# Fitting a minibinder to the loops of a cupin domain

How does a small protein hold on to a surface made mostly of loops? This site, on a cupin domain-containing protein from Bacteroidota, mixes lysines and histidines with exposed backbone and a few nonpolar side chains. A binder has to make up for the water it displaces from the polar groups while fitting the greasy patches between them.

The target sequence: MQIKIHDIEWKTGKVKGFLAKELLNLENGSLKLISAEPGNSYPMHTHPDKTEFAYVLEGHPQFKIGSSTYESSPGDCFIFPQKEHHAIINHTGGNCLMLIGAIKSV

The starting binder, 82 residues long: VEVMNFRVKSKRKARRFARRLRDYLRRRGLARNTTVSVRIDDEDNVWVKFVSSDEEAAIAAVAFLEGLDDDGDVTLVSASRQ

This is the structural model for those sequences.
């Protein structure tokens, strides 16, 4: 089964400036393509029942994970463990593009 | 002080969101220093304003928003520390 990215519409998510294409939505996991528009931030939050990961495709988003802050480049991967606080910040003038996956933790 | 502004599609949905958010925070012991209010701006846009001196309440509010199955009715537009 092939999923063609250009057949999926960008949709505004829960936070302004963060658009998503839902690629996979399974009972035990998901995968989304996320675009973070310039100057927007996804505030600090946590997920009680899943682990997320982010793979940077384009741009240099900043990630806050727990008490640490990370700059990034394309090809970097970050893990947001279950219940760990995290934020995603695009403080740059260009769009940031990333894959965000989730796995339910037991 | 943490301030968040949520845009909501209607006044009815804003009152529901605010009530459910307050309940969520109360169950977690995070309601004490927190205000959640419905507001209508000069252009008749509907908002819910969250204000708290408790950073954990703000984090919980974002988690609550993430878990809503609301078909795009609520969007977090701004979040700041003041």
């Amino acid at each position: 089964m092939q999923i063609k990215i250009h057949d999926i519409e960008w949709k505004t998510g829960k936070v302004k400036g963060f658009l998503a294409k839902e690629l996979l939505n399974l009972e035990n996991g998901s995968l989304k393509l996320i675009s973070a528009e310039p100057g927007n931030s996804y505030p600090m939050h946590t997920h009680p029942d899943k682990t997320e990961f982010a793979y940077v495709l384009e741009g240099h988003p900043q990630f806050k994970i727990g008490s640490s802050t990370y700059e990034s480049s394309p090809g970097d991967c970050f893990i947001f463990p279950q219940k760990e606080h995290h934020a995603i910040i695009n403080h740059t003038g260009g769009n940031c593009l990333m894959l965000i996956g989730a796995i339910k933790s037991v | 002080v943490e301030v968040m502004n949520f845009r909501v599609k209607s006044k009815r949905k804003a009152r529901r969101f605010a009530r459910r958010l307050r309940d969520y925070l109360r169950r977690r012991g995070l309601a004490r220093n927190t205000t959640v209010s419905v507001r209508i701006d000069d252009e008749d846009n509907v908002w819910v304003k969250f204000v708290s001196s408790d950073e954990e309440a703000a984090i919980a509010a974002v988690a609550f928003l993430e878990g809503l199955d609301d078909d795009g009715d609520v969007t977090l537009v701004s979040a700041s520390r003041q």

The binder presents its second helix, a loop and its fourth strand to two main stretches of the target, Thr12 to Lys16 and Tyr42 to His47, as well as His85. Each round mutates the binder and compares the result with the current lead, initially the starting design. Every structure here, and every gain, loss or tie, is a computational estimate rather than a measurement.

## Round 1: isoleucine in place of Leu76

Leu76, on the binder's strand, forms backbone hydrogen bonds with the target's Lys14 and Lys16 and rests against Val15 and Pro43. With isoleucine there, the modelled interaction is essentially unchanged, and leucine stays.

Isoleucine keeps the backbone bonds and the Val15 contact but loses Pro43. A similarly sized hydrophobic residue apparently serves about as well.

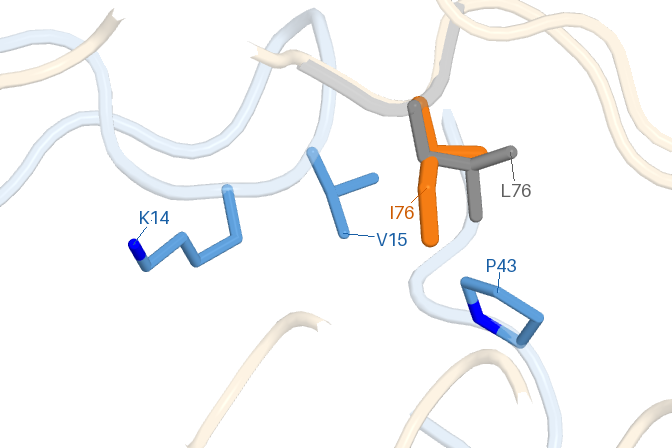
Isoleucine in place of Leu76 near the target's Lys14, Val15 and Pro43, with the old side chain gray, the new one orange and target residues blue. Here and below, any dashes link polar atoms that lie close in one sampled model; only those that persist from model to model count as bonds in the text.

## Round 2: leucine in place of Ile59, glutamine in place of Leu68

The binder's Ile59 sits on the helix against the target's Met44 and His85, while Leu68, in the loop, hydrogen-bonds to Lys14 through its backbone. The calculation disfavors this pair of mutations.

Both new residues keep the old contacts, which leaves the loss unexplained, and neither can be singled out.

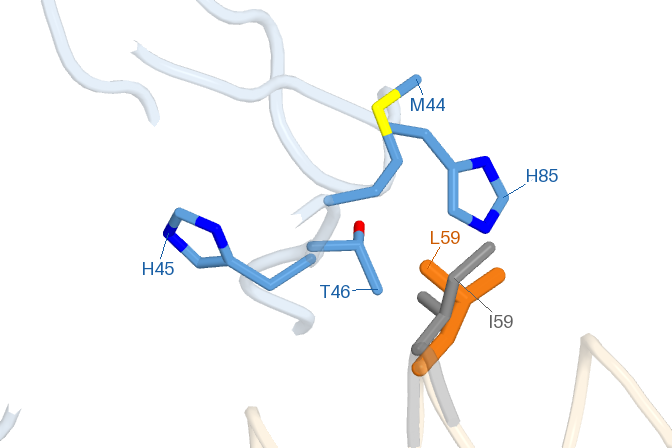
Leucine in place of Ile59, with the target's Met44, His45, Thr46 and His85.

## Round 3: alanine in place of Leu65

Leu65, on the binder's helix, lies against the target's Lys14. Trimming it to alanine makes the modelled interaction much weaker.

The variant has no reliable predicted placement on the target. Lysine carries its charge on a long hydrocarbon stem, and leucine probably gives that stem a nonpolar surface that alanine is too small to supply.

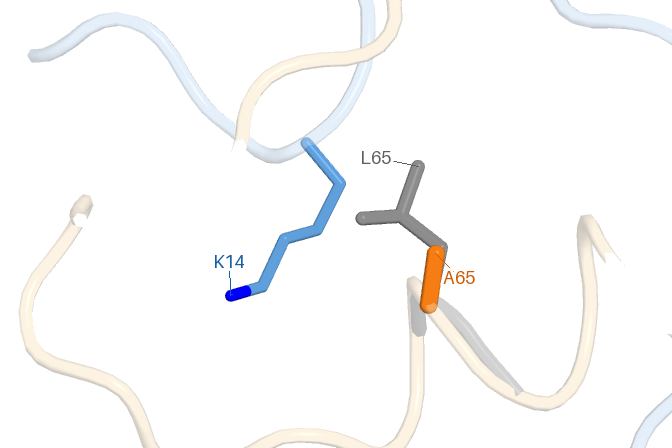
Alanine in place of Leu65, with the target's Lys14.

## Round 4: isoleucine in place of Ala63

The binder's Ala63, also on the helix, only grazes the target's His45 and Thr46. Isoleucine is favored by the calculation, and this variant becomes the current lead.

The larger side chain still just brushes those residues. Elsewhere, the binder's Glu66 gains a hydrogen bond to the target's His45, and its Thr75 loses contact with Val15. The benefit may come from a small shift in how the binder sits.

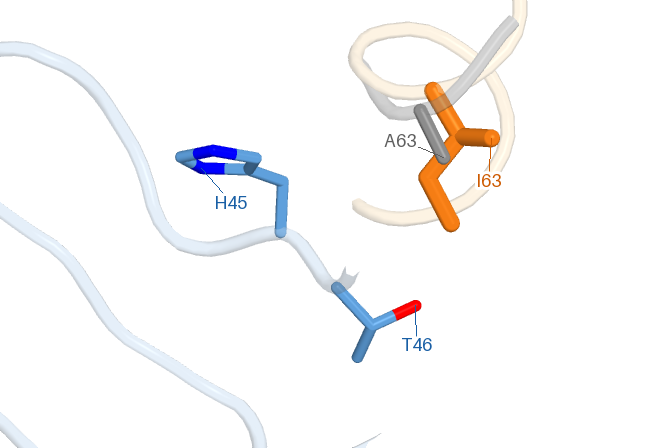
Isoleucine in place of Ala63, with the target's His45 and Thr46.

## Round 5: aspartate in place of Glu66, isoleucine in place of Thr75

In the current lead, helix residue Glu66 both hydrogen-bonds to and leans on the target's Tyr42 and His45. Thr75, on the strand, touches Lys16. The modelled interaction gets stronger, and both mutations are carried forward.

Asp66 hydrogen-bonds to the target's Tyr42 and His47 while resting against His45. Ile75 spreads across Thr12, Val15 and Lys16, though the binder's Ala79 loses touch with Pro43. A better-placed carboxylate or broader nonpolar contact could each help, but this round cannot separate them.

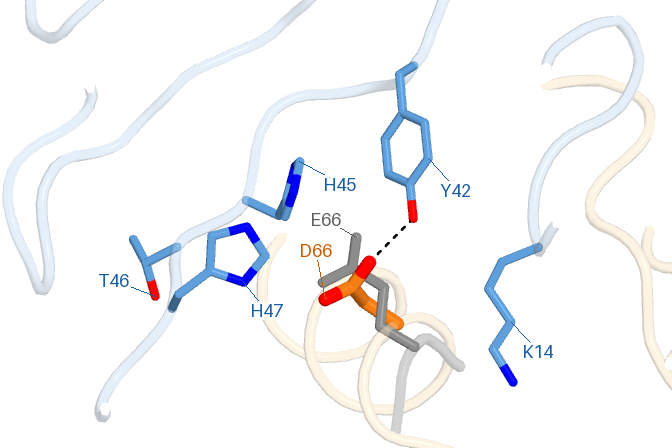
Aspartate in place of Glu66, with the target's Lys14, Tyr42, His45, Thr46 and His47.

## Round 6: serine in place of Val62

Val62, on the binder's helix, nestles against the target's Pro43 and His45. The calculation strongly disfavors serine here.

Ser62 merely skims Pro43, Met44 and His45, and the binder's Ile59 loses its contact with Met44. A small polar group seems a poor substitute for valine's methyl groups against the proline and histidine rings.

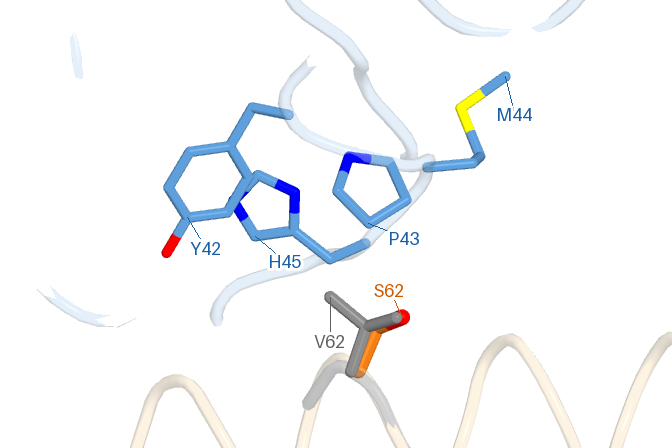
Serine in place of Val62, with the target's Tyr42, Pro43, Met44 and His45.

## Round 7: alanine in place of Val62

Alanine offers a small, nonpolar replacement for the same valine beside the target's Pro43 and His45. The modelled interaction gets far weaker.

Ala62 reaches Pro43 but not His45. Taken with serine, this suggests that the position needs enough bulk to meet both rings.

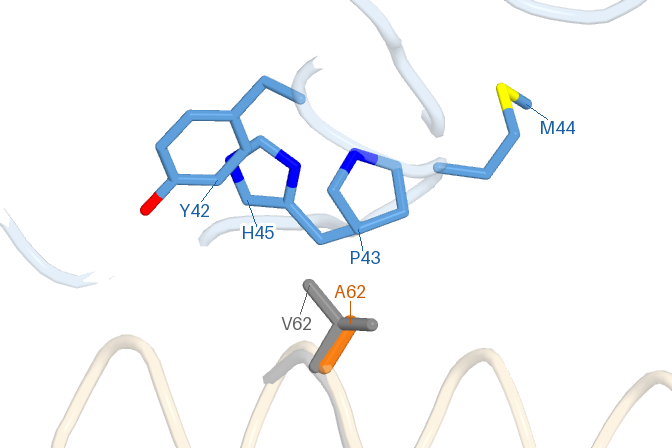
Alanine in place of Val62, with the target's Tyr42, Pro43, Met44 and His45.

## Round 8: tyrosine in place of Asp70

Asp70, in the binder's loop, forms a salt bridge with the target's Lys14. Tyrosine at this position is heavily disfavored by the calculation.

Its ring lies along Thr12, Gly13 and Lys14, with a hydrogen bond to the Thr12 backbone. The binder's Leu65 and Asp66 gain backbone hydrogen bonds to Lys14, and Ala79 regains Pro43, while Asp66 stops resting on His45. These additions apparently cannot make up for leaving the lysine without its charged partner.

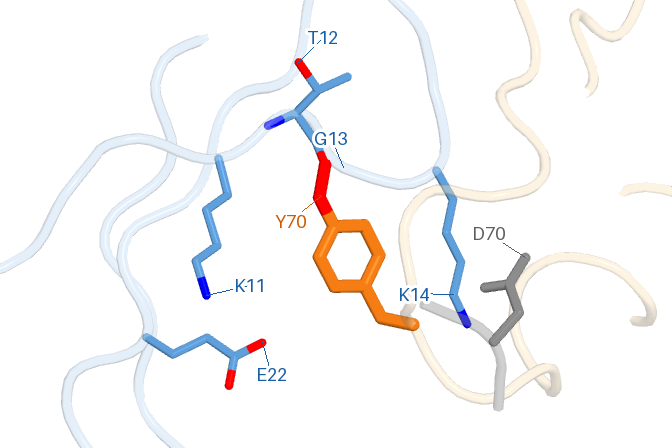
Tyrosine in place of Asp70 near the target's Thr12, Gly13 and Lys14, with the old binder laid onto the new pose.

## Round 9: glutamate in place of Val77

The binder's Val77, on the strand, makes only glancing contact with the target's Lys16. Glutamate leaves the modelled interaction about where it was, so valine is kept.

Glu77 lies against Lys16 without forming a salt bridge. Opposite charges near each other need not help, perhaps because water already satisfies both.

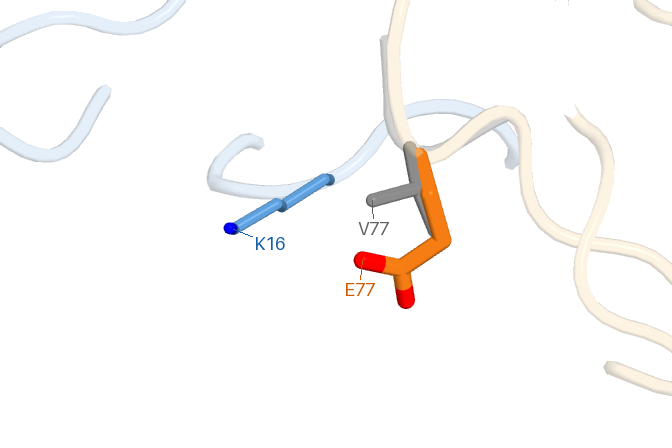
Glutamate in place of Val77, with the target's Lys16.

## Round 10: arginine in place of Leu76

Leu76 pairs its backbone with the target's Lys14 and Lys16 and covers Val15 and Pro43. With arginine, the modelled interaction weakens sharply.

No dependable binding geometry emerges. Isoleucine was tolerated, so the likely trouble is a long, positively charged side chain on a nonpolar patch flanked by lysines.

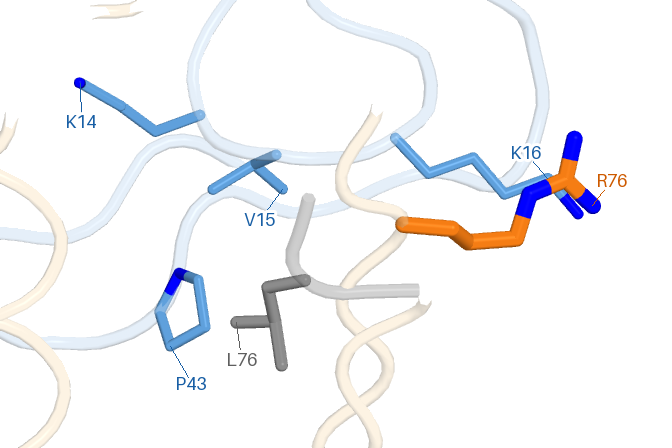
Arginine in place of Leu76 near the target's Lys14, Val15, Lys16 and Pro43, with the variant laid onto the earlier design's pose.

## Round 11: glutamine in place of Asp66

The binder's Asp66 hydrogen-bonds to the target's Tyr42 and His47 and touches His45. The calculation disfavors glutamine.

Gln66 bonds to and rests on Tyr42 and His45, much as glutamate did, and the binder's Ile75 loses Thr12. Aspartate's shorter reach may suit His47 better, although glutamine also removes the charge.

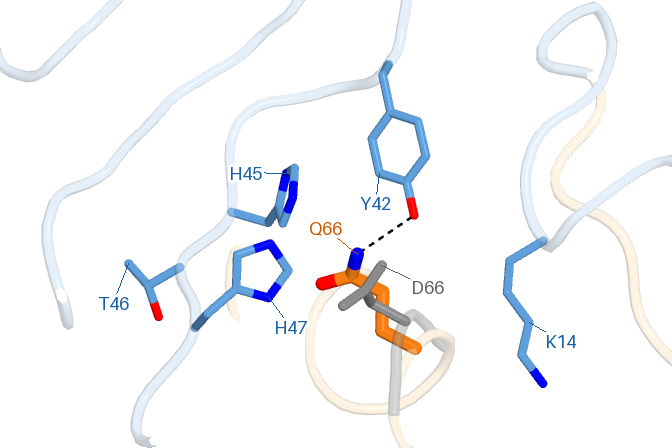
Glutamine in place of Asp66, with the target's Lys14, Tyr42, His45, Thr46 and His47.

## Round 12: phenylalanine in place of Asp70

Here an aromatic ring with no hydroxyl replaces the binder's salt-bridge partner for the target's Lys14. The modelled interaction becomes much weaker.

Phe70 covers Thr12, Gly13 and Lys14, and the binder's Asp66 gains a backbone hydrogen bond to Lys14. As with tyrosine, extra surface contact seems to be worth less than the ion pair.

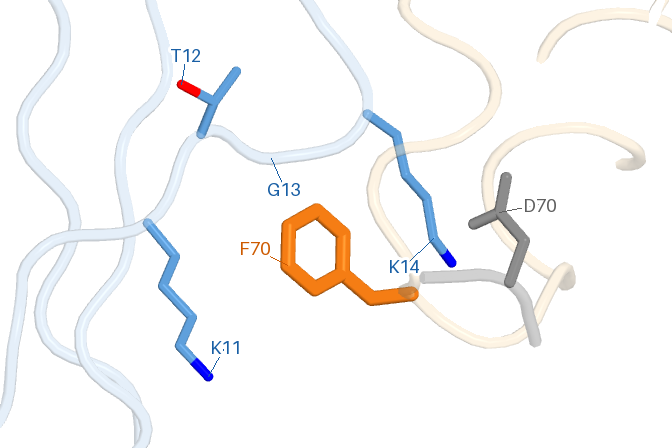
Phenylalanine in place of Asp70 near the target's Thr12, Gly13 and Lys14, with the old binder laid onto the new pose.

## Round 13: serine in place of Leu65, asparagine in place of Asp66

Of these helix neighbors, Leu65 supports the target's Lys14, and Asp66 engages Tyr42, His45 and His47. Together the mutations are strongly disfavored by the calculation.

The binder's position on the target becomes uncertain. Given the alanine result, losing Leu65 could be enough, so this says little about asparagine.

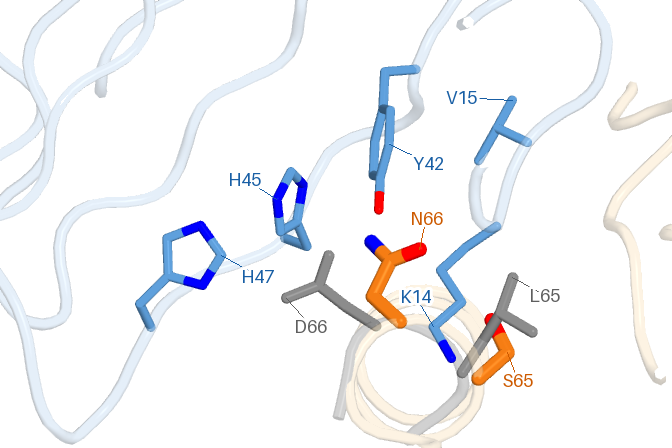
Serine in place of Leu65 and asparagine in place of Asp66 near the target's Lys14, Tyr42, His45 and His47, with the variant laid onto the earlier design's pose.

## Round 14: glutamate in place of Leu68, glutamine in place of Asp70

Both binder loop residues meet the target's Lys14, Leu68 through its backbone and Asp70 through its charge. The modelled interaction comes out far weaker.

Glu68 keeps the backbone bond and the binder's Asp66 adds one to Lys14, but Gln70 makes no lasting contact. The missing salt bridge is a plausible cause, and an acid at position 68 does not restore it. Losing the leucine may also matter.

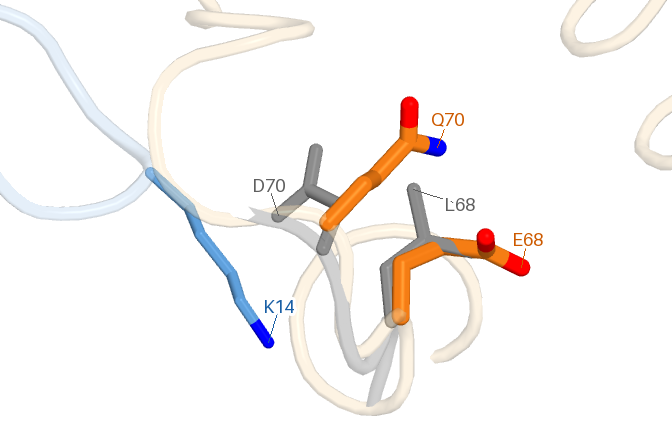
Glutamate in place of Leu68 and glutamine in place of Asp70, with the target's Lys14.

## Round 15: valine in place of Ile75

The binder's Ile75 spans the target's Thr12, Val15 and Lys16. The calculation finds little difference with valine, and isoleucine remains.

Val75 keeps Val15 and Lys16 but no longer reaches Thr12, which suggests that this contact is dispensable.

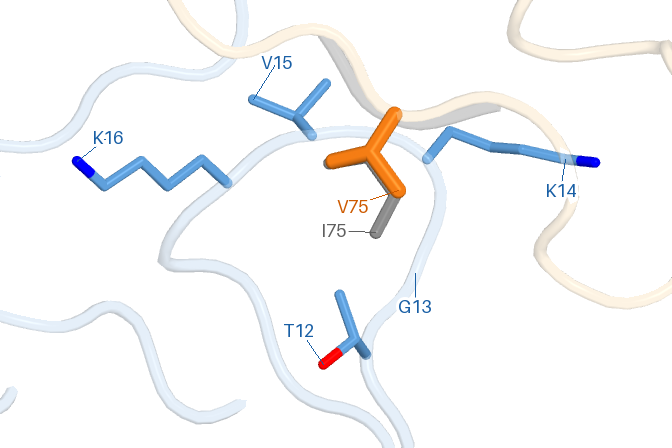
Valine in place of Ile75, with the target's Thr12 through Lys16.

## Round 16: methionine in place of Ile63, arginine in place of Leu76

In the current lead, Ile63 has settled against the target's His45 and Thr46, while Leu76 sits on Val15 and Pro43 and bonds to the Lys14 and Lys16 backbone. This combination makes the modelled interaction much weaker.

The variant cannot be placed with confidence. Arg76 had that effect alone, so methionine's contribution is unknown.

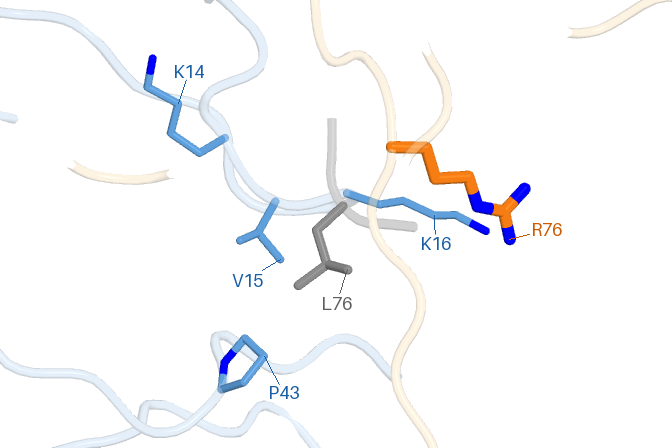
Arginine in place of Leu76 near the target's Lys14, Val15, Lys16 and Pro43, with the variant laid onto the earlier design's pose.

## Round 17: valine in place of Leu68, methionine in place of Asp70

These mutations alter the binder's loop where Leu68's backbone and Asp70's carboxylate hold the target's Lys14. The calculation disfavors them by a wide margin.

No trustworthy arrangement of the complex results. Methionine cannot form a salt bridge, which fits the other losses at position 70, though valine may also disturb the loop.

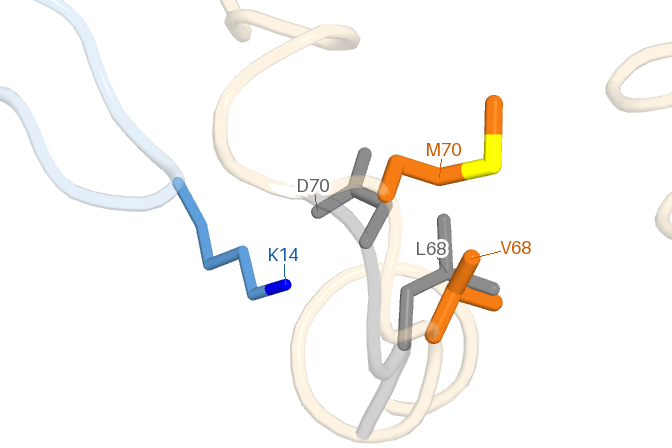
Valine in place of Leu68 and methionine in place of Asp70 near the target's Lys14, with the variant laid onto the earlier design's pose.

## Round 18: serine in place of Ile63

The binder's Ile63 rests on the target's His45 and Thr46. With serine, the modelled interaction gets stronger, and the variant takes over as the current lead.

Ser63 gives up that packing for a hydrogen bond to the Thr46 backbone. Isoleucine improved on alanine earlier, so smaller is not simply better. More likely, serine's hydroxyl satisfies a backbone group that neither nonpolar residue can bond to.

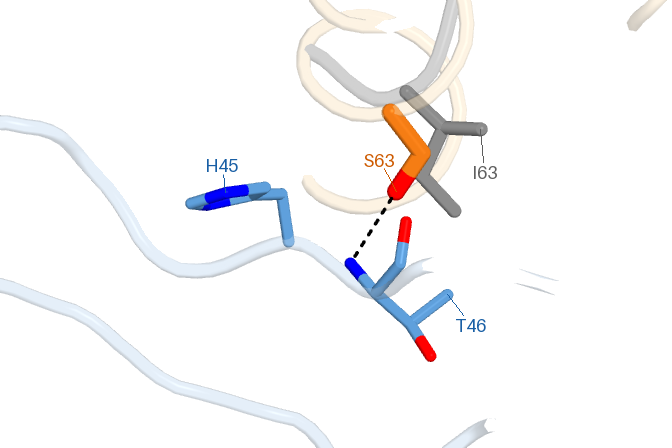
Serine in place of Ile63, with the target's His45 and Thr46.

## The resulting design

The best design overall carries serine in place of Ala63, aspartate in place of Glu66 and isoleucine in place of Thr75. The calculation favors it far above the start, and its interface is predicted with confidence.

Its sequence: VEVMNFRVKSKRKARRFARRLRDYLRRRGLARNTTVSVRIDDEDNVWVKFVSSDEEAAIAAVSFLDGLDDDGDVILVSASRQ

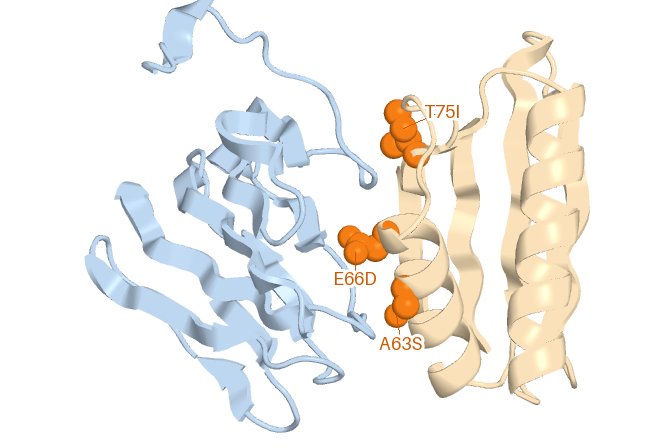
The whole final complex, with the target pale blue, the binder pale orange and side chains that differ from the start shown as orange spheres.

## What this target wants

The predictions favor a binder that surrounds the target's Lys14, with aspartate at position 70 for its charge, leucine at 65 alongside it, and a backbone hydrogen bond from 68. On the binder's strand, they favor leucine or isoleucine at 76, paired with the backbone of Lys14 and Lys16, and isoleucine or valine at 75 against Val15.

Along the binder's helix, the preferred pattern is valine at 62 against the target's Pro43 and His45, serine at 63 for the Thr46 backbone, and aspartate at 66 for Tyr42 and His47. The binder's Ile59 covers Met44 and His85, though it was never varied alone.

The calculations argue against shrinking the binder's side chains at 62 or 65, placing arginine at 76 or glutamine at 66, and trading the acid at 70 for a neutral residue, even one that touches more of the target.